# Weighing replacements in a nanobody against a bacterial toxin

The target is a bacterial toxin, or possibly one domain of it: MKAFCWDAEKNKQLKAERGVQFEQVVLAIQQGQLLDILQHHNPEKYPHQRIFIVKFNNYIYCVPFIEDDQTIFLKTIIPNRKMTKRYRGS

The starting binder is a nanobody, numbered sequentially along its chain: QLQLVESGGGLVQAGGSLRLSCTASGSVSRMGWFRQGPGKEREFVAVIFWKSGIAYYVDSVKGRFTISRDNAKNTLYLQMNSLKSEDTAVYYCAANRRPDQVDYRYWGKGTRVTVSS

Here is the predicted structure of the unmutated complex.
Amino acid sequence: MKAFCWDAEKNKQLKAERGVQFEQVVLAIQQGQLLDILQHHNPEKYPHQRIFIVKFNNYIYCVPFIEDDQTIFLKTIIPNRKMTKRYRGS
Amino acid sequence: QLQLVESGGGLVQAGGSLRLSCTASGSVSRMGWFRQGPGKEREFVAVIFWKSGIAYYVDSVKGRFTISRDNAKNTLYLQMNSLKSEDTAVYYCAANRRPDQVDYRYWGKGTRVTVSS
């Protein structure tokens, strides 16, 4: 199993600006709230990047990540308004 | 609708192994295993994304449990090795048909696993 990691300064920024942090992503995956894994929209330029779709805080987030043999590096946490609206409307 | 049928539960000694199966009656986007131990809430164990084959596990089972699928048989497996008494639970197969279904919508009836010391 690969370890999750991230830039500590980015994590602080996400917490301060968006009220979210990468630890919540990891916890959501551990609780079964990983909904999908999508390819990067430009896989030719970014062949090792994919996107977790995760739920926490009653909201749905896209979490771009880079994967190598040993780690999963979480890049950022982006609200997914389309999926959140669909979830709340059902 | 989608039907899920589990099998493979039973009584096993601590340190032993068991393999659970779950056959789905139709297409799925993801399938997973949950378990409910005595007096506890149902908890996540593992998920596999059907198209990619990518799997994720709760930390307590990493290195001991392996989730897999057989596309031809439309069947999900859970290989459980190095079983401990705390793995005693009813194990449920769960699935969604589309990625935009957030909560798991389809559940099996469960299969009991008992690990004796």

Every structure and binding outcome here is a computer prediction, with no experiment behind it.

## Variant 1

Would p.Ile54Met/p.Tyr56Leu tighten or loosen the binder's grip on the target?

Result: Loosen it greatly, by prediction. In the starting design, binder Ile54 rests against target Ile37, while binder Tyr56 lies among the toxin's Phe4, Ile29, Leu34 and Phe52. The variant cannot be placed reliably. Leucine may cover that hydrophobic patch less well than a ring, though either replacement could be responsible. The starting design remains the incumbent, the best so far.

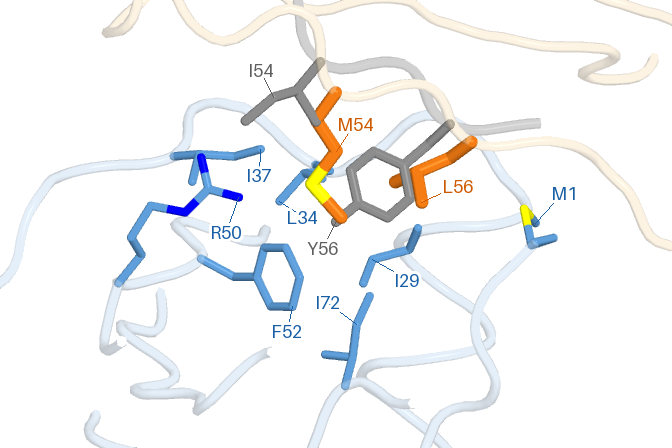
Replacements p.Ile54Met/p.Tyr56Leu near target Ile29, Leu34, Ile37 and Phe52, with old side chains gray, new ones orange and target residues blue. Only one of the repeated predictions is pictured each time, with dashes for its possible hydrogen bonds; the description keeps to bonds found in a majority of the models.

## Variant 2

Would you expect p.Gln101Tyr/p.Asp103Val to destabilise the complex?

Result: Yes, the modelled complex is severely destabilised. Binder Gln101 has no consistent partner, but Asp103 forms a salt bridge with target Lys55. Valine cannot pair with that charge, which may help explain why no convincing arrangement emerges. The incumbent stays.

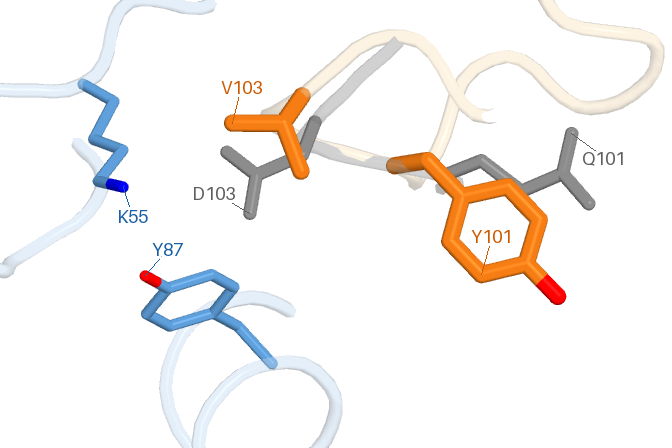
Replacements p.Gln101Tyr/p.Asp103Val laid onto the earlier pose, beside target Lys55 and Tyr87.

## Variant 3

Would p.Ile54Ser/p.Asp100Pro leave the nanobody binding any differently from the incumbent?

Result: Yes, it is predicted to bind more strongly, and becomes the incumbent. Binder position 54 trades a nonpolar contact with target Ile37 for a hydrogen bond to target Arg50. Binder Pro100 only grazes target Leu35 and Arg86, giving up aspartate's salt bridge to the latter.

Elsewhere, binder Asp103 loses its bridge to target Lys55, and binder Arg30 moves its hydrogen bond from the backbone of target Leu35 to that of Leu34. Serine's new bond, or proline's stiffening of the loop, may outweigh the lost charge pairs.

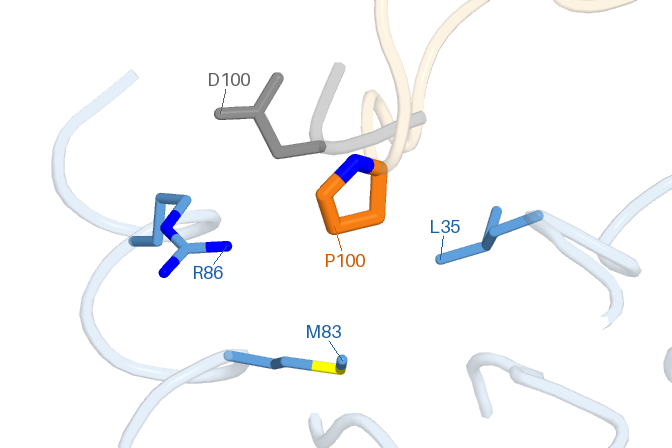
Replacement p.Asp100Pro with target Leu35, Met83 and Arg86.

## Variant 4

Is p.Tyr56Phe/p.Pro100Glu something you would regret ordering?

Result: No, predicted binding improves, and both replacements carry forward. Binder Phe56 meets the same target residues as the incumbent's tyrosine: Ile29, Leu34, Ile37 and Phe52. Binder Glu100 leans on target Arg86, and binder Arg30 bonds to the target's Leu35 backbone again. Shedding a hydroxyl may suit the oily patch, since burying a polar group is costly, but the two effects are not separated.

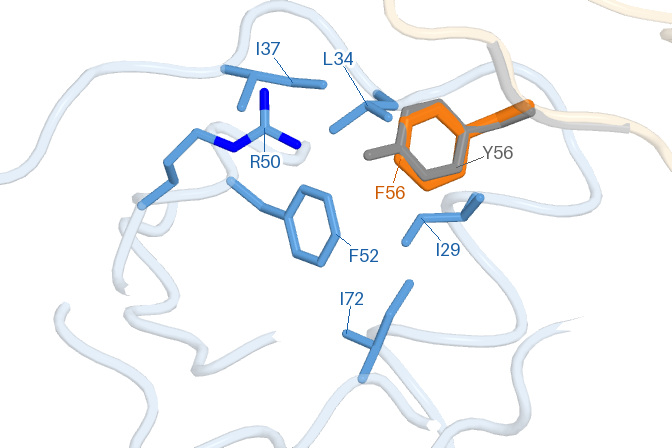
Replacement p.Tyr56Phe among target Ile29, Leu34, Ile37 and Phe52.

## Variant 5

Is binding lower or higher after p.Ser54Glu/p.Val102Ile?

Result: Far lower, as computed, so the incumbent stands. Binder Ser54 hydrogen-bonds to target Arg50, and binder Val102 touches target Leu35, Lys55 and Tyr87. Glutamate near arginine and isoleucine for valine both sound reasonable, yet the variant has no dependable pose. The contacts do not explain why.

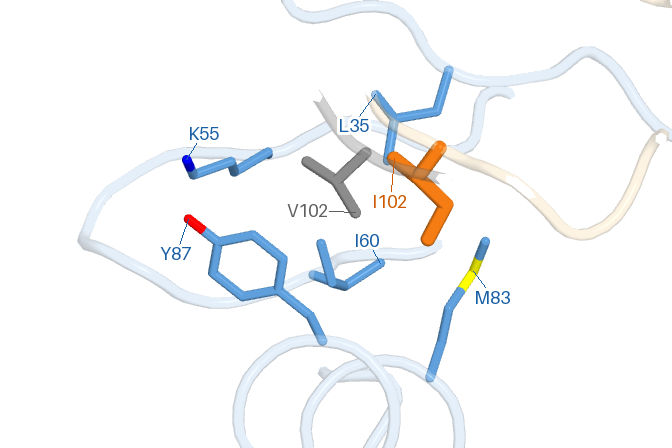
Replacement p.Val102Ile laid onto the earlier pose, near target Leu35, Lys55, Ile60 and Tyr87.

## Variant 6

Would p.Phe56Tyr/p.Val102Gln tighten or loosen the grip?

Result: Loosen it sharply, in the prediction, and neither replacement is kept. Binder Tyr56 retains phenylalanine's neighbours. Binder Gln102 keeps valine's, adds target Ile60 and Arg88, and hydrogen-bonds to target Lys55 and the Tyr87 backbone. Extra contacts need not help: stripping water from the new amide or hydroxyl may cost more than they repay.

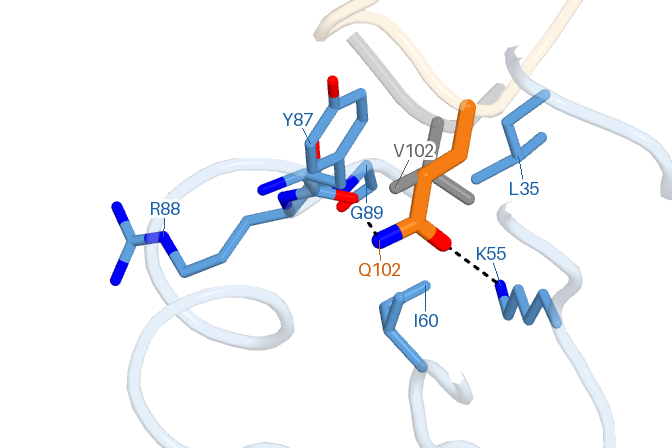
Replacement p.Val102Gln with target Leu35, Lys55, Ile60, Tyr87 and Arg88.

## Variant 7

Would you expect p.Arg30Lys/p.Phe56Leu to destabilise the complex?

Result: Yes, a large loss of stability is predicted, leaving the incumbent in place. Binder Arg30 lies against target Leu35 and bonds to its backbone, while binder Phe56 covers the hydrophobic patch. The variant finds no trustworthy placement. Charge and hydrophobicity are preserved, so the shape of arginine's head or of the ring may matter.

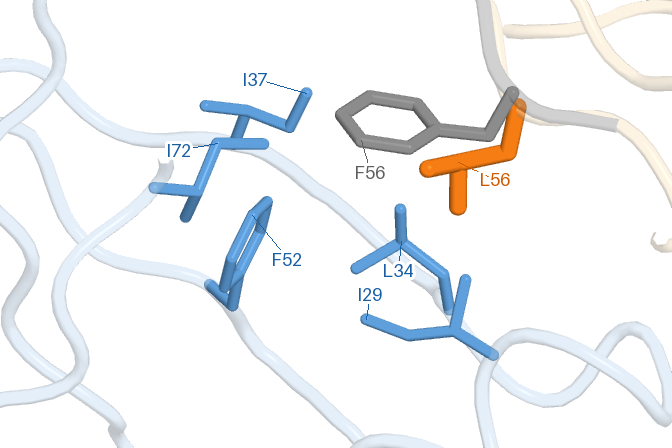
Replacement p.Phe56Leu laid onto the earlier pose, among target Ile29, Leu34, Ile37 and Phe52.

## Variant 8

Would p.Arg30Pro/p.Ser54Tyr make the nanobody bind any differently?

Result: Yes, far more weakly, by prediction, and the pair is dropped. The new contacts are uncertain. Proline cannot donate the hydrogen bond that binder Arg30 gives the target's Leu35 backbone, and tyrosine may be too bulky to take over serine's bond with target Arg50.

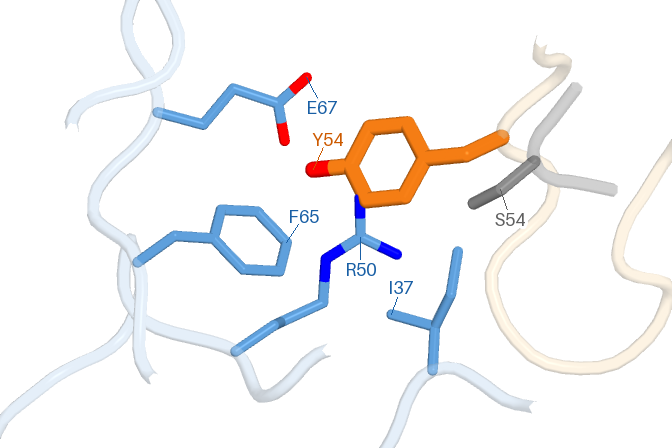
Replacement p.Ser54Tyr laid onto the earlier pose, near target Ile37, Arg50, Phe65 and Glu67.

## Variant 9

Would you regret ordering p.Arg30Met/p.Glu100Asp?

Result: Probably; computed binding gets much worse, and the incumbent holds. No credible complex emerges. Methionine lacks arginine's donor groups for the target's Leu35 backbone, whereas aspartate keeps the negative charge beside target Arg86. Since the starting design accommodates Asp100, losing binder Arg30 is the likelier cause.

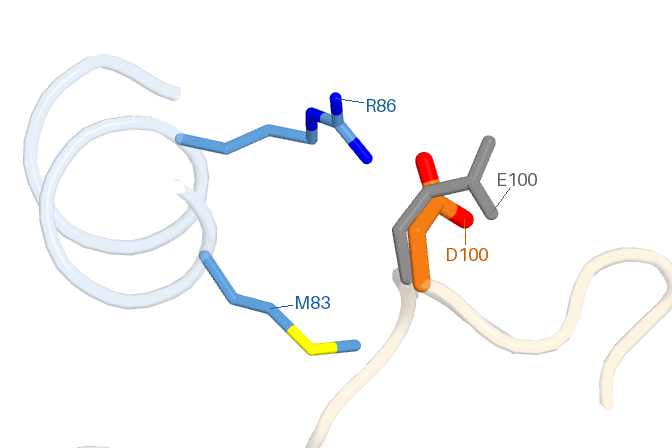
Replacement p.Glu100Asp laid onto the earlier pose, beside target Met83 and Arg86.

## Variant 10

Is binding lower or higher after p.Ser54Thr/p.Glu100Asp?

Result: Neither; predicted binding is essentially the same, so the incumbent is retained. Binder Thr54 preserves the hydrogen bond to target Arg50 and also reaches target Ile37. Binder Asp100 turns glutamate's contact with target Arg86 into a salt bridge. Aspartate appears tolerable here, which strengthens the case against methionine in variant 9.

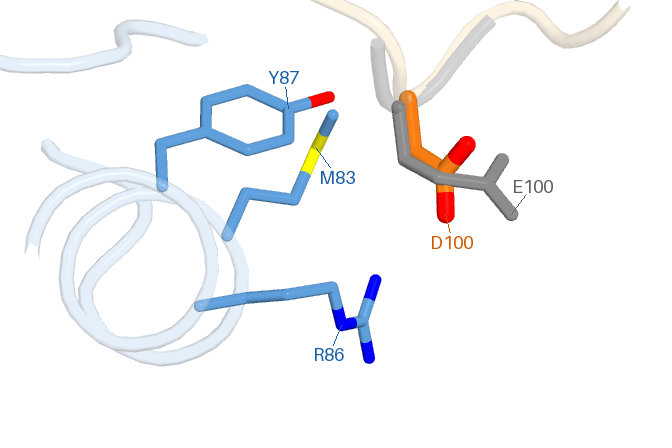
Replacement p.Glu100Asp with target Met83, Arg86 and Tyr87.

## Variant 11

Would p.Glu100Pro/p.Val102Trp tighten or loosen the grip?

Result: Tighten it, as modelled, making this the new incumbent. Binder Trp102 gives up valine's contact with target Leu35 but spreads across the toxin's Lys55, Asn58, Tyr59, Ile60, Tyr87 and Arg88, and its backbone hydrogen-bonds to Lys55. Binder Pro100 sits against target Tyr87, where glutamate met Arg86.

Binder Arg30 switches to the target's Leu34 backbone, and binder Tyr57 and Asp59 lose their backbone hydrogen bonds to target Gln30. The broad indole ring plausibly compensates, though proline may contribute.

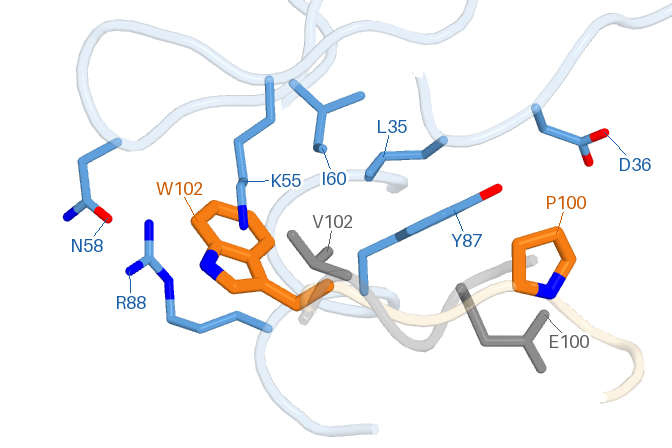
Replacements p.Glu100Pro/p.Val102Trp with target Lys55, Asn58, Ile60, Tyr87 and Arg88.

## Variant 12

Would you expect p.Phe56Tyr/p.Trp102Ala to destabilise the complex?

Result: Yes, the complex is predicted to be far less stable, and the incumbent stays. Binder Tyr56 keeps the same partners, but Ala102 reaches only target Leu35 in place of tryptophan's wide footprint. Binder Asp59 gains contact with target Gln30, while the incumbent's salt bridge from Asp103 to target Lys55 disappears. Losing the indole probably hurts, and the added hydroxyl may too.

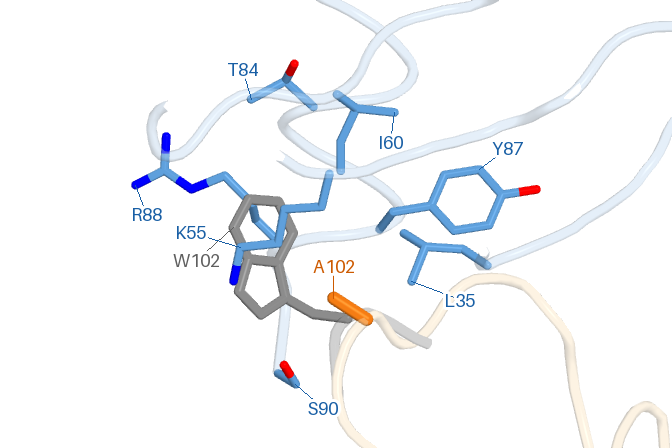
Replacement p.Trp102Ala near target Leu35, Lys55, Ile60 and Tyr87.

## Variant 13

Would p.Pro100Asp/p.Trp102Ala leave binding any different from the incumbent's?

Result: Yes, it is computed to be much weaker, so neither replacement advances. Binder Asp100 keeps proline's contact with target Tyr87 and adds a salt bridge to target Arg86, but binder Ala102 touches only that tyrosine. Binder Asp59 regains its backbone bond to target Gln30 as binder Phe44 parts from that residue. These polar gains apparently cannot replace tryptophan's surface.

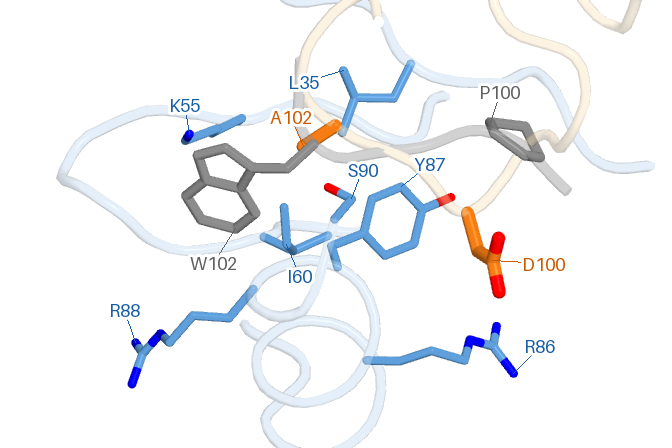
Replacements p.Pro100Asp/p.Trp102Ala with target Lys55, Ile60, Arg86 and Tyr87.

## Variant 14

Is p.Phe49Ile/p.Asp103Trp an order you would regret?

Result: Probably; predicted binding falls steeply, and the incumbent remains. Binder Phe49 lies along target Leu34, Leu35, Asp36 and Ile37, and binder Asp103 pairs with target Lys55. The variant's position is unresolved. Removing the flat ring, exchanging a charge for bulk, or both could be at fault.

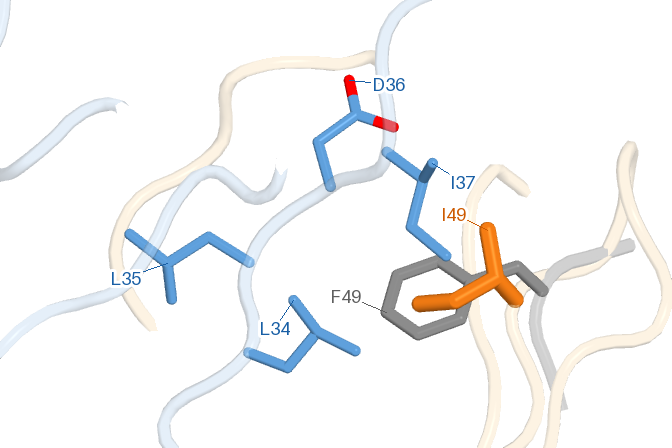
Replacement p.Phe49Ile beside target Leu34, Leu35, Asp36 and Ile37.

## Variant 15

Is binding lower or higher after p.Gln101Gly/p.Trp102Gly?

Result: Much lower, by prediction, and the variant is set aside. Binder position 101 hardly engages the toxin before or after, while Gly102 merely brushes target Leu35 and Tyr87. Backbone bonds from binder Tyr57 and Asp59 to target Gln30 return without rescuing it. The missing indole is a likely cause, and adjacent glycines may also slacken the loop.

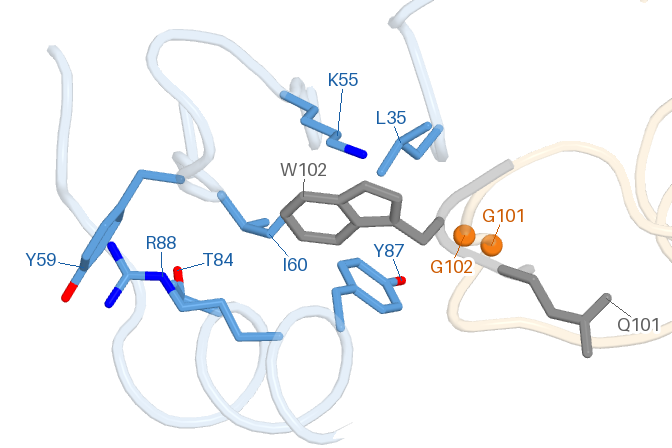
Replacements p.Gln101Gly/p.Trp102Gly near target Leu35, Lys55, Ile60 and Tyr87.

## Variant 16

Would p.Phe49Glu/p.Ser54Asp tighten or loosen the grip?

Result: Loosen it drastically, as computed, so the incumbent is unchanged. No reliable pose shows whether binder Asp54 inherits serine's bond to target Arg50. Binder Glu49 would put a negative charge against the largely hydrophobic target stretch from Leu34 to Ile37, where the toxin's Asp36 might also repel it.

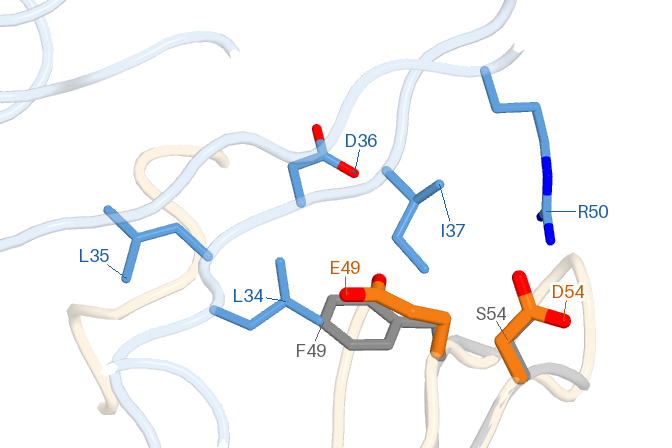
Replacements p.Phe49Glu/p.Ser54Asp laid onto the earlier pose, with target Leu34 through Ile37 and Arg50.

## Variant 17

Would you expect p.Pro100Glu/p.Trp102Tyr to destabilise the complex?

Result: Yes, modelled stability drops greatly, and the incumbent stands. Binder Glu100 skims target Arg86 and Ser90 instead of resting on Tyr87. Binder Tyr102 meets target Leu35, Ile60 and Tyr87 but misses Lys55, Asn58, Tyr59 and Arg88, while the bonds to target Gln30 return. Aromatic character alone may be insufficient without tryptophan's reach, although proline is lost too.

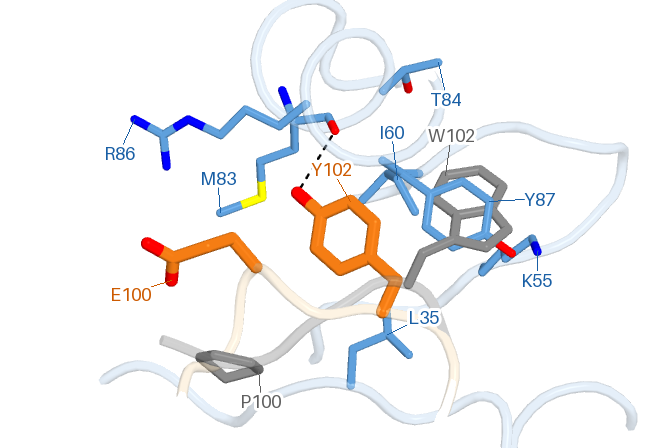
Replacements p.Pro100Glu/p.Trp102Tyr with target Leu35, Lys55, Ile60, Arg86 and Tyr87.

## Variant 18

Would p.Phe49Arg/p.Phe56Ile make the nanobody bind any differently?

Result: Yes, it is expected to bind far more weakly, and is not carried forward. The two binder rings share target Leu34 and Ile37 as neighbours, and without them no clear binding mode appears. A flexible charged chain and a smaller branched one probably cover this surface poorly.

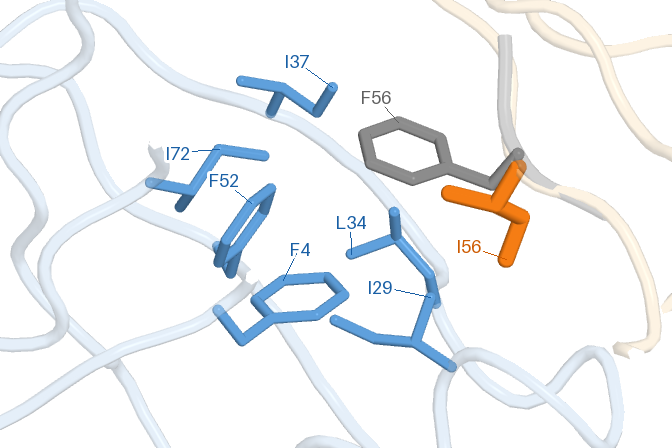
Replacement p.Phe56Ile laid onto the earlier pose, among target Ile29, Leu34, Ile37 and Phe52.

## Variant 19

Would you regret ordering p.Pro100Arg/p.Gln101Thr?

Result: Probably; predicted binding is far worse, and the incumbent holds. Binder Arg100 keeps proline's contact with target Tyr87, reaches target Ile53 and Met83, and forms a salt bridge with target Asp36. Binder Thr101, like glutamine, makes only glancing contact. These contacts do not account for the decline, though losing proline's constraint on the loop might.

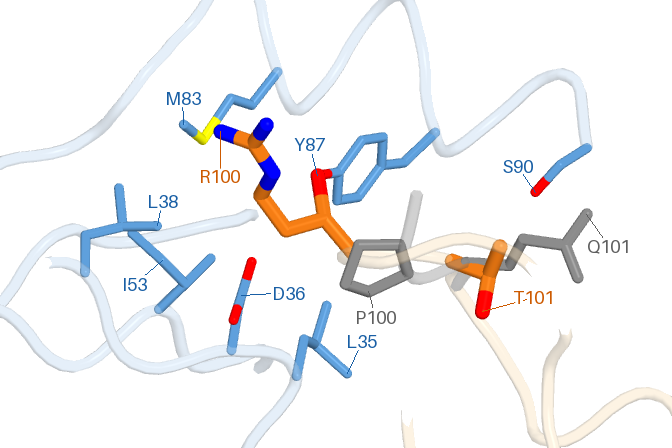
Replacements p.Pro100Arg/p.Gln101Thr with target Asp36, Ile53, Met83 and Tyr87.

## What the target asks of a binder

The best design is variant 11, which carries p.Ile54Ser/p.Tyr56Phe/p.Asp100Pro/p.Val102Trp relative to the start. It is predicted to bind far better than the starting design, with a confidently modelled interface.

Its sequence is: QLQLVESGGGLVQAGGSLRLSCTASGSVSRMGWFRQGPGKEREFVAVIFWKSGSAFYVDSVKGRFTISRDNAKNTLYLQMNSLKSEDTAVYYCAANRRPPQWDYRYWGKGTRVTVSS

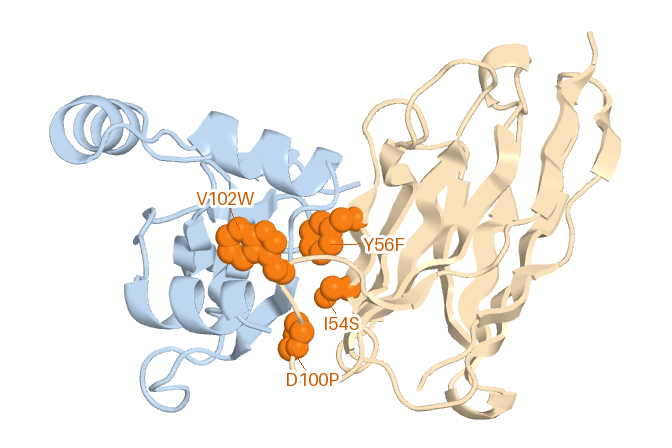
The whole final complex, with the target pale blue, the binder pale orange and side chains that differ from the start as orange spheres.

The predictions favor aromatic side chains at the core of the interface. Binder Phe49 lies along target Leu34 to Ile37, binder Phe56 covers target Ile29, Leu34, Ile37 and Phe52, and binder Trp102 spans the surface around target Lys55, Ile60 and Tyr87.

Around these rings, they favor binder Arg30 donating a hydrogen bond to the target backbone, a small hydroxyl side chain at binder position 54 for target Arg50, and binder Asp103 opposite target Lys55. Binder position 100 is proline in the best design, although acidic residues also fit earlier ones. Binder Phe44 meets target Gln30 to Gly32 and binder Lys62 meets target Met1, but neither is varied.

The predictions disfavor variants that shrink the rings or make those positions polar, remove Arg30 or Asp103, or put bulky or acidic residues at position 54. Because the replacements come in pairs, each preference is an inference. Overall, the predictions favor keeping the target's hydrophobic surfaces covered over adding hydrogen bonds or salt bridges at their expense.